Side-chain recognition between a minibinder and RecO

The target was the streptococcal DNA repair protein RecO, represented by this sequence: MLKSITSKGLVLYNRNFRENDKLVKIFTEQAGKRMFFVKHARNSKLNPVIQPLVMADFLMKINDDGLSYIDDYQEIRTFQHINHDLFTMAYATYVVALADASIQDNEIDSALFVFCKKH

The starting design was a helical minibinder of 79 residues: MRRRGKRRLKLILVMAEIALEMADEAATEEERDEPREVFELLEDVLRTGSDEAFDRLMDEFRRNHPERYRRLERVRRES

This is the structural model for those sequences.
């Protein structure tokens, strides 16, 4: 069952899935860390908002039993003037610390497995 | 998710936003020392979840960034 919510979120990372899609890990205010599926990511309207260390208000459909979805966004913040050494430090701070705290590869694999069975 | 976890998520996002804003605004190596220190303190909060690490980060804001501290306290009270 998908639940629609609006939540501020910080994009932690994305990775390729199949040839044209991406999986995006977002730390959300309302739902914690979630993995999102973005179809045809390079050509999607969502492309600007799925880059690492971008923040936005996301309209999303949360799936507790699989991959979640992003319907839209607003109030995007991209932090375009960060010195590259600070950007690297920020990335390590947020991605490594949040990954170590709660997310296991099994959660990602389980969400992918459920998605693949349905599609 | 419980209300306490939701409040903590809000605070973590506000802290992350502030750290990124500080980094975005820093133009000189001297100015970059402050966001660098904030990132180090925030990493300890995220890694350990300890009250001591959190208090050290809040003290850094209270002493050196009072406007940002007020923003954090508002979130803390309203959660």
């Amino acid at each position: 069952m998908l639940k629609s919510i609006t939540s501020k979120g910080l994009v932690l990372y994305n990775r390729n899935f199949r040839e044209n899609d991406k999986l995006v890990k977002i730390f959300t205010e309302q739902a914690g860390k979630r993995m999102f599926f973005v179809k045809h990511a390079r050509n999607s309207k969502l492309n600007p908002v799925i880059q690492p260390l971008v923040m936005a208000d996301f309209l999303m459909k949360i799936n507790d039993d699989g991959l979640s979805y992003i319907d839209d966004y607003q109030e995007i913040r991209t932090f375009q003037h960060i010195n590259h050494d600070l950007f690297t430090m920020a990335y390590a701070t947020y991605v490594v610390a949040l990954a170590d705290a709660s997310i296991q590869d099994n959660e990602i694999d389980s969400a992918l497995f459920v998605f693949c069975k349905k599609h | 998710m419980r209300r306490r976890g939701k409040r903590r998520l809000k605070l973590i996002l506000v802290m992350a936003e502030i750290a990124l804003e500080m980094a975005d605004e820093a133009a000189t190596e001297e100015e970059r020392d402050e966001p660098r220190e904030v990132f180090e303190l925030l990493e300890d909060v995220l890694r350990t979840g300890s009250d001591e690490a959190f208090d050290r980060l809040m003290d850094e804001f209270r002493r050196n960034h009072p406007e940002r501290y007020r923003r954090l306290e508002r979130v803390r009270r309203e959660s």

In the starting model, the binder's first helix lay along the site. Its L9, I12 and L13 gathered around F27, on a strand of the target, and its K10 rested against target E29. Binder E17 and E21 formed salt bridges with target R77, while binder D24 hydrogen-bonded to the target backbone at Q80, H81 and I82. The second helix met target M89, A90 and A97.

All structures and binding effects described here were predicted by computation, and none was measured in a laboratory. Each variant was made from, and compared with, the best design up to that point, called the parent.

1. With D24R, F61L and R77E installed, the design was predicted to be a far inferior binder. No reliable pose emerged. Arginine could not accept hydrogen bonds from the target backbone as an aspartate could, which made D24R a plausible cause. Binder F61 and R77 had no steady target contacts, but their mutations may also have contributed.

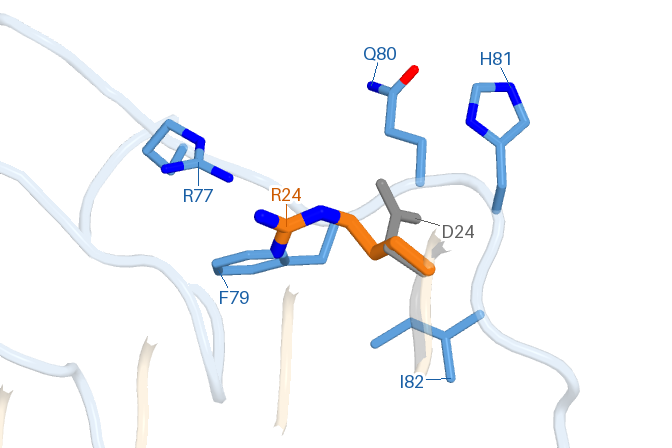
D24R laid onto the parent's pose, with the old side chain in gray, the new one in orange, and target R77, F79, Q80, H81 and I82 in blue. Only one of the repeated predictions is pictured each time, with dashes for its possible hydrogen bonds; the text goes by what most predictions agree on, which may be fewer bonds.

2. The next mutation was E43L. Relative to the parent, predicted affinity was neither appreciably raised nor lowered. The glutamate had only grazed target T93, whereas leucine settled against T93 and V96. The pose shifted, exchanging other contacts as well, and the gains and losses apparently balanced. The parent was kept.

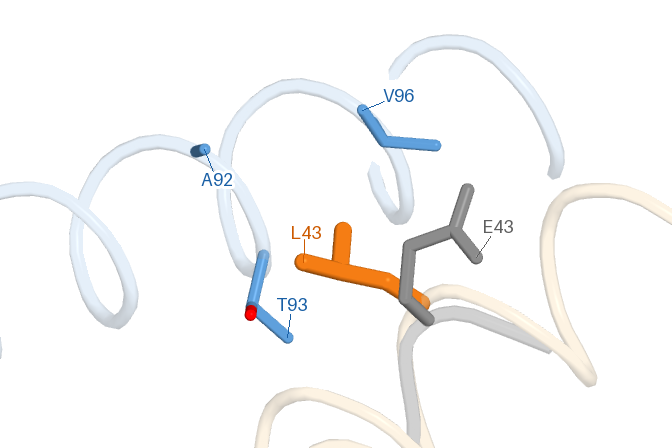
E43L beside target A92, T93 and V96, with the parent laid onto the variant's pose.

3. In essence, K6R left predicted binding where it was. Lysine had brushed target Q30, and arginine brushed target L112 instead. Exchanging one flexible cation for another at the fringe of the interface seemed to matter little, and the mutation was not retained.

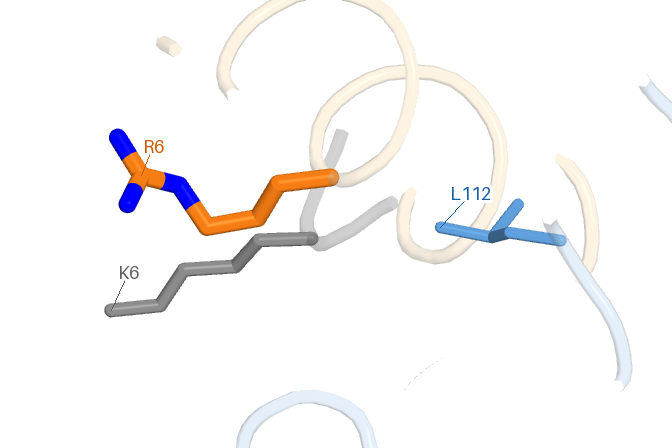
K6R near target L112, with the parent laid onto the variant's pose.

4. With K10Y in place, the design was modelled as a much poorer binder. Lysine had lain against target E29, whereas the tyrosine variant could not be placed with confidence. A rigid, neutral ring was probably a poor substitute for a flexible, positive chain beside that acidic residue.

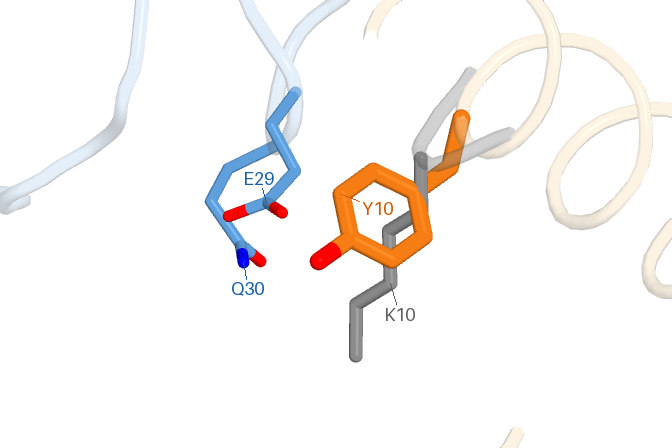
K10Y laid onto the parent's pose, near target E29 and Q30.

5. E17I, R36S and L46F were tried together. Relative to the parent, computed affinity was lowered. Binder E17 gave up its salt bridges to target K8 and R77. In a different pose, the isoleucine met target V95 and F115, the serine hydrogen-bonded to Y91, and the phenylalanine lay against Y94 and L98. The lost ion pairs may have helped orient the binder, but no single mutation could be blamed.

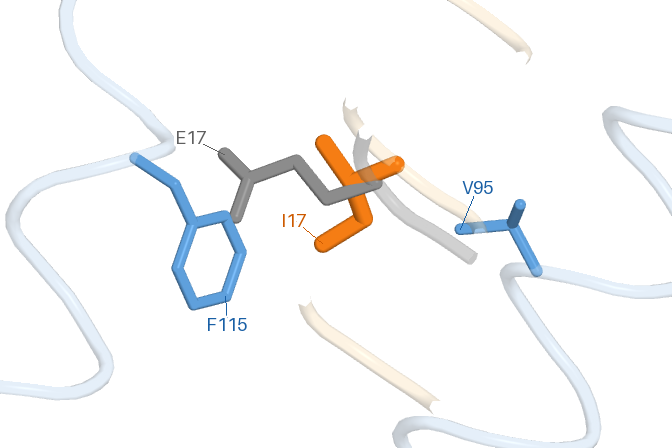
E17I with target V95 and F115, the parent laid onto the variant's pose.

6. In essence, L9V pushed predicted binding upward. Valine kept the leucine's contact with target F27 and added one with E29, while binder L46 gained contact with target L98. The shorter side chain may have let the helix sit more snugly. This variant became the parent.

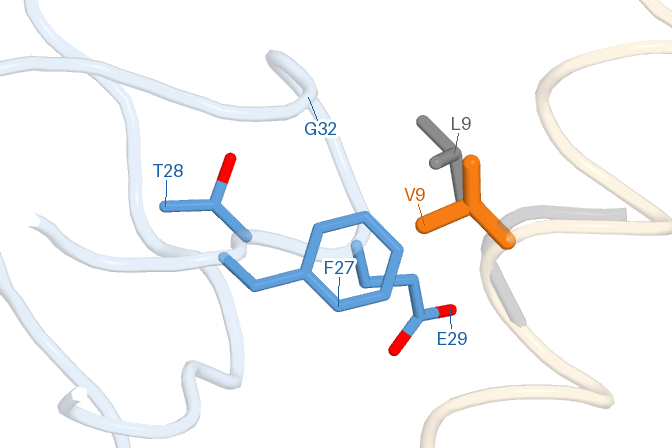
L9V among target F27, T28, E29 and G32.

7. With E43L installed on the new parent, the design was predicted to be a far inferior binder. The glutamate had again only skimmed target T93, but this time its replacement left no dependable pose. The contacts did not explain why a mutation tolerated with binder L9 was so costly with V9.

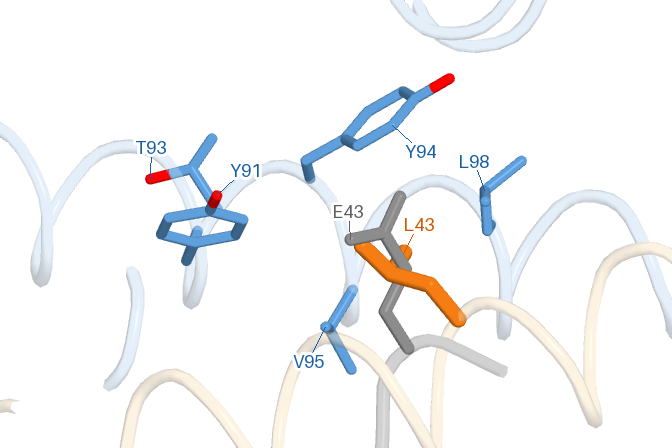
E43L with target Y91, T93, Y94, V95 and L98.

8. The next variant carried R32V. Its expected affinity was lower than the parent's. Like arginine, valine in this binder loop touched target N83 and L86, and binder E43 gained a firmer contact with target T93. The contacts therefore gave no clear reason for the decline.

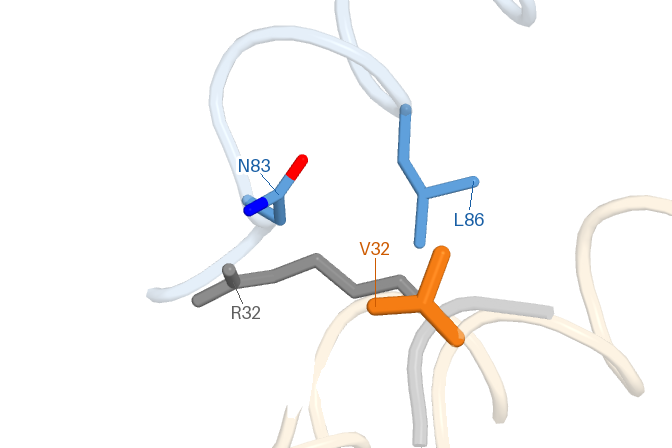
R32V beside target N83 and L86.

9. In effect, V38L drove predicted binding sharply downward. This valine in the second helix had made no lasting contact with the target, yet the variant had no well-defined pose. Leucine may have disturbed the binder's own packing, though the interface offered no evidence on that point.

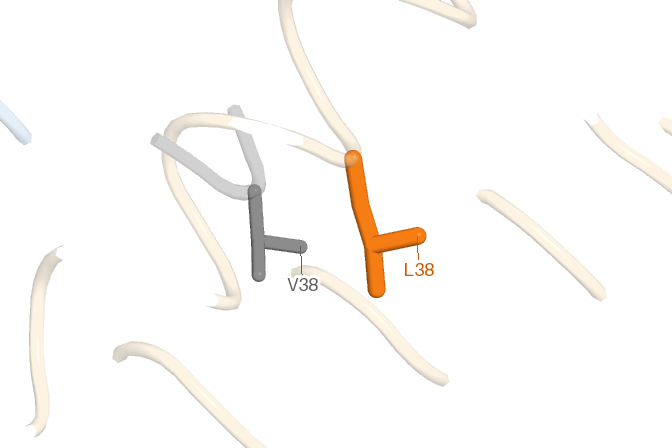
V38L, with no target residue close enough to be drawn.

10. With P35S introduced, the design was computed to be a much weaker binder. The proline had rested on target L86, whereas serine found no steady partner. The pose shifted, and despite new contacts elsewhere, binder V9 lost target E29 and binder A16 lost target Y94. Proline's rigid ring may have held the loop in a useful shape.

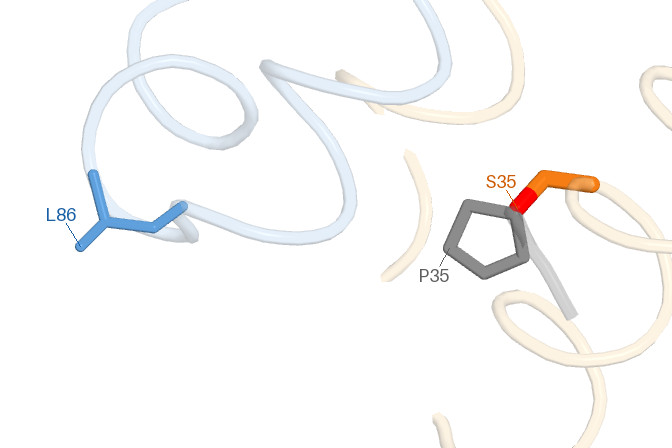
P35S near target L86.

11. R32K, R36Q and E43N were combined. Relative to the parent, predicted affinity was greatly lowered. Binder R32 had touched target N83 and L86, binder R36 had leaned on target M89, and binder E43 had been marginal. The variant could not be positioned reliably, and the effects of its mutations could not be separated here.

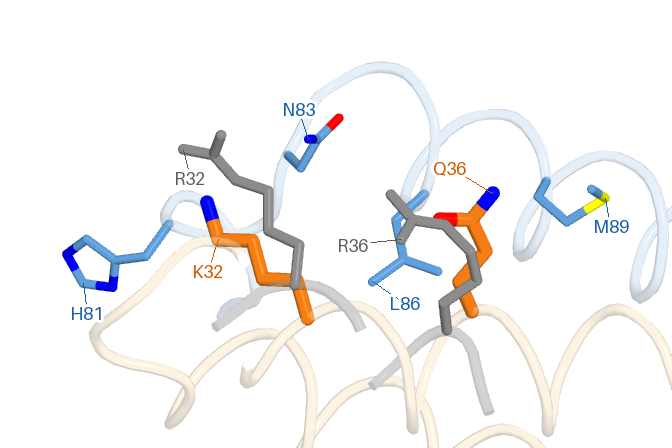
R32K and R36Q with target H81, N83, L86 and M89.

12. In short, F39I sent modelled binding steeply downward. The phenylalanine had nestled among target L86, M89, A90 and Y94, and with isoleucine no convincing pose remained. A smaller, beta-branched side chain probably could not cover the surface spanned by the aromatic ring.

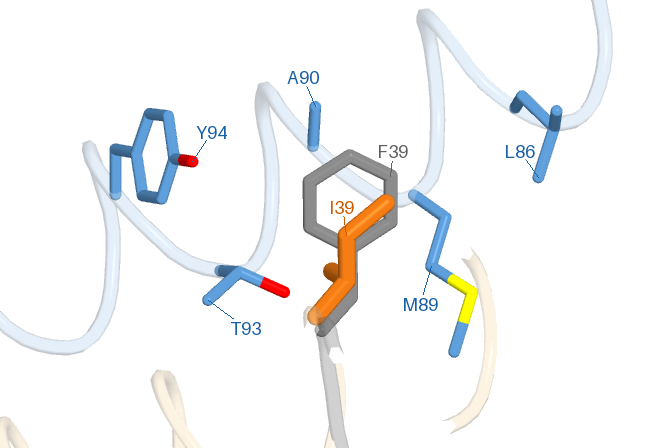
F39I laid onto the parent's pose, among target L86, M89, A90, T93 and Y94.

13. With R32E installed, the design was predicted to be an inferior binder. Glutamate did not maintain the arginine's contacts with target N83 and L86, and in the shifted pose binder V9 parted from target E29. Charge reversal near target D85 may have contributed, although neutral valine had also fallen short.

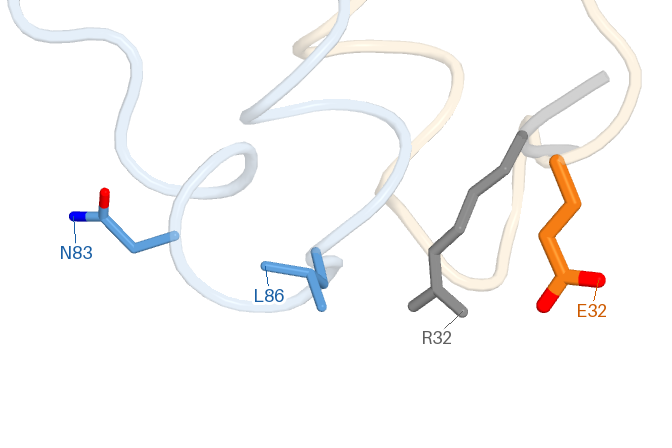
R32E near target N83 and L86.

14. V9M, A16W and R32L came next. Computed affinity fell far below the parent's. No trustworthy pose was found. Binder A16 had sat directly against target Y94, so tryptophan may have lacked room there. The other mutations, however, replaced residues touching target F27, E29, N83 and L86, and could also have been responsible.

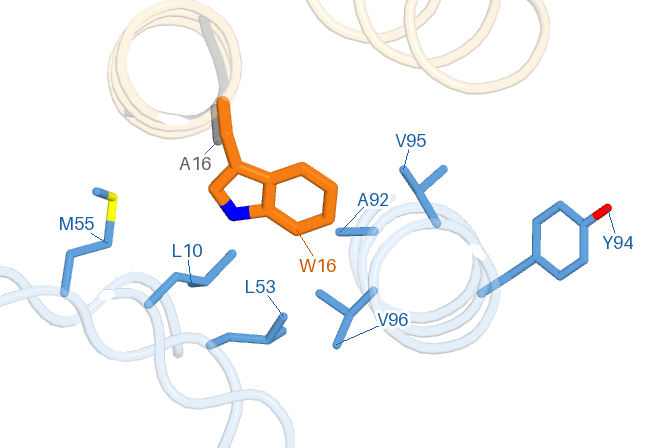
A16W with target L10, L53, M55, A92, Y94, V95 and V96.

15. In essence, D24Q pushed predicted binding downward. In this parent, aspartate had hydrogen-bonded to the target backbone at Q80 and H81. Glutamine kept the bond to Q80 and contact with F79, but lost the bond to H81 and contact with I82. A short carboxylate apparently matched this stretch of backbone better than a longer, neutral amide.

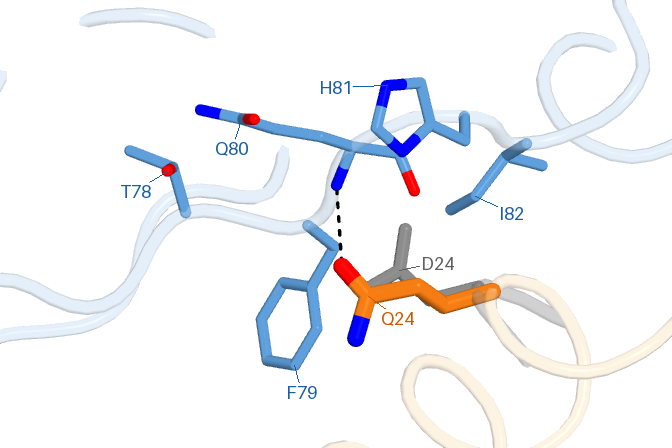
D24Q beside target T78, F79, Q80, H81 and I82.

16. With R32K alone in place, the design was modelled as a far inferior binder. Lysine lost the contacts with target N83 and L86, and the pose shifted, separating binder V9, I12 and A23 from target E29, F27 and L86, respectively. Positive charge was evidently not enough. Since valine and glutamate had also fared worse, arginine's reach and flat guanidinium group may have been what mattered.

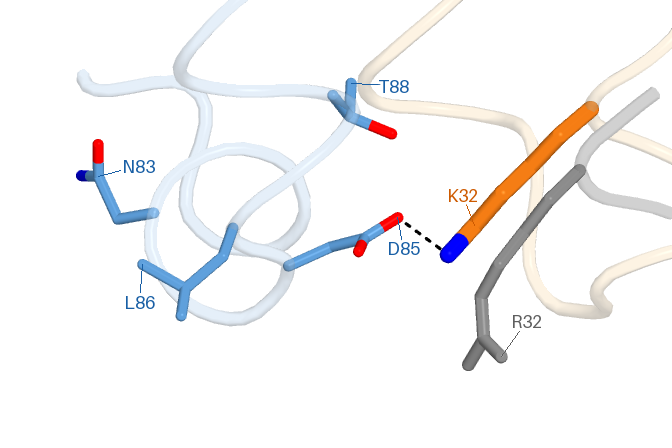
R32K with target N83, D85, L86 and T88.

17. V9N, E43L and L46F were tried together. Relative to the parent, predicted affinity was raised. Asparagine kept the valine's contacts with target F27 and E29 and added a hydrogen bond to the E29 backbone. As the pose shifted, binder position 46 left target Y94, A97 and L98 for the nonpolar group of L10, L12 and F27, and made a backbone hydrogen bond with target K33. Binder L13 gained target K8 and G9, binder A16 and L20 released target Y94, and binder L43 had no steady partner. The new hydrogen bonds and aromatic packing were plausible causes, but no mutation was isolated in this setting. All three passed into the new parent.

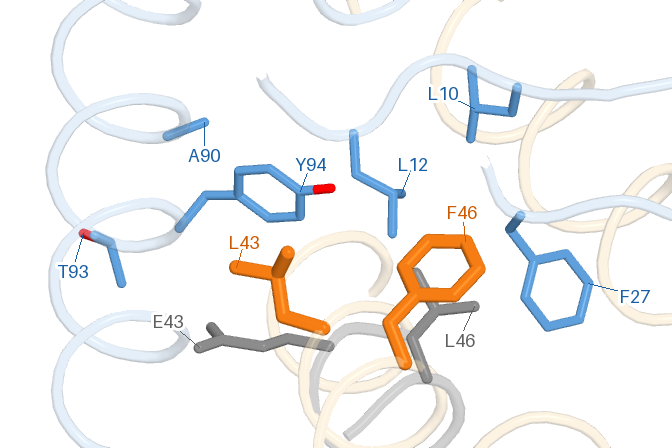
L46F and E43L with target L10, L12, F27, A90, T93 and Y94, the old binder laid onto the variant's pose.

18. In effect, K10E moved expected binding downward. Glutamate still lay against target E29, but now brought two negative charges together, and binder L13 lost contact with target L10. Repulsion was the likely cause, and the result agreed with K10Y in suggesting a preference for lysine. The parent was kept.

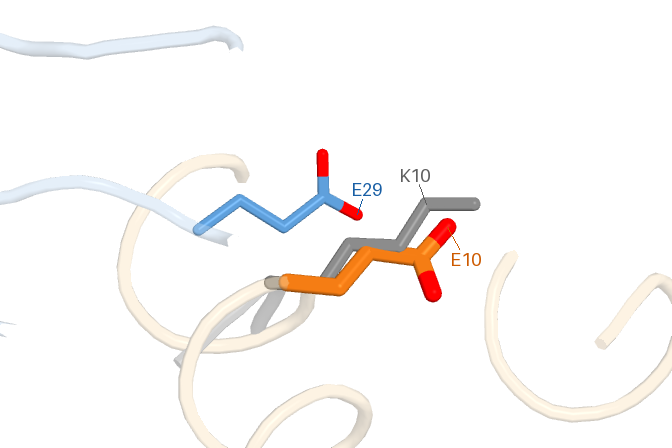
K10E beside target E29.

19. With E34I installed, the design was predicted to be a superior binder. The loop glutamate had made no steady target contact, whereas isoleucine rested on target F87. Binder A27 and T28 also came into contact with target H81. A branched hydrocarbon probably suited the aromatic surface better than a carboxylate, which is costly to strip of water. The mutation was retained.

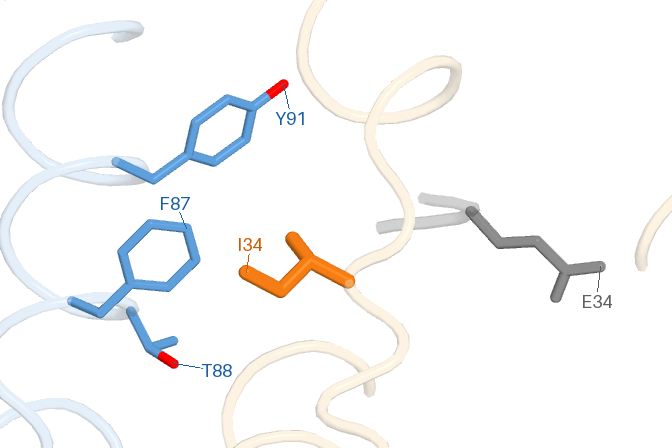
E34I with target F87, T88 and Y91, the old binder laid onto the variant's pose.

The best design was variant 19, which differed from the start by L9N, E34I, E43L and L46F. It was predicted to bind far better than the starting design, and its interface was modelled with confidence. Its sequence was: MRRRGKRRNKLILVMAEIALEMADEAATEEERDIPREVFELLLDVFRTGSDEAFDRLMDEFRRNHPERYRRLERVRRES

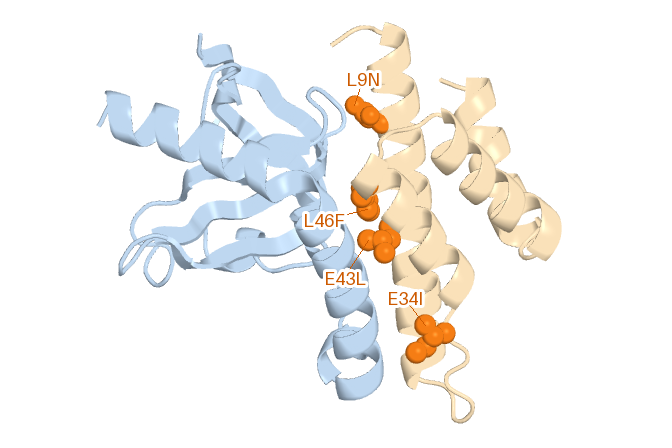
The final complex, with the target in pale blue, the binder in pale orange, and side chains that differ from the start as orange spheres.

The predictions favored a binder that covered the target's nonpolar strand residues and placed polar anchors around them. In the final model, binder I12, L13 and F46 shared the patch formed by target L10, L12, F27 and M55, and binder L20 met target L53 and F79. On the target's helices, F87 was suited by an aliphatic side chain at binder position 34, and Y91 was met by the aromatic ring at position 39.

Among the anchors, the models favored a compact residue at binder position 9, with asparagine able to bond to the backbone of target E29, and lysine at position 10 beside that same residue. They favored aspartate at 24 for the target backbone around H81, and arginine at 32, which ultimately formed a salt bridge with target D85. Glutamates at binder positions 17 and 21 paired with target R77, although neither was tested alone.

The predictions disfavored an acid or tyrosine at binder position 10, a longer side chain at 24, and every replacement tried at 32. They also argued against exchanging binder P35 for serine, F39 for isoleucine or even V38, which lay off the interface, for leucine.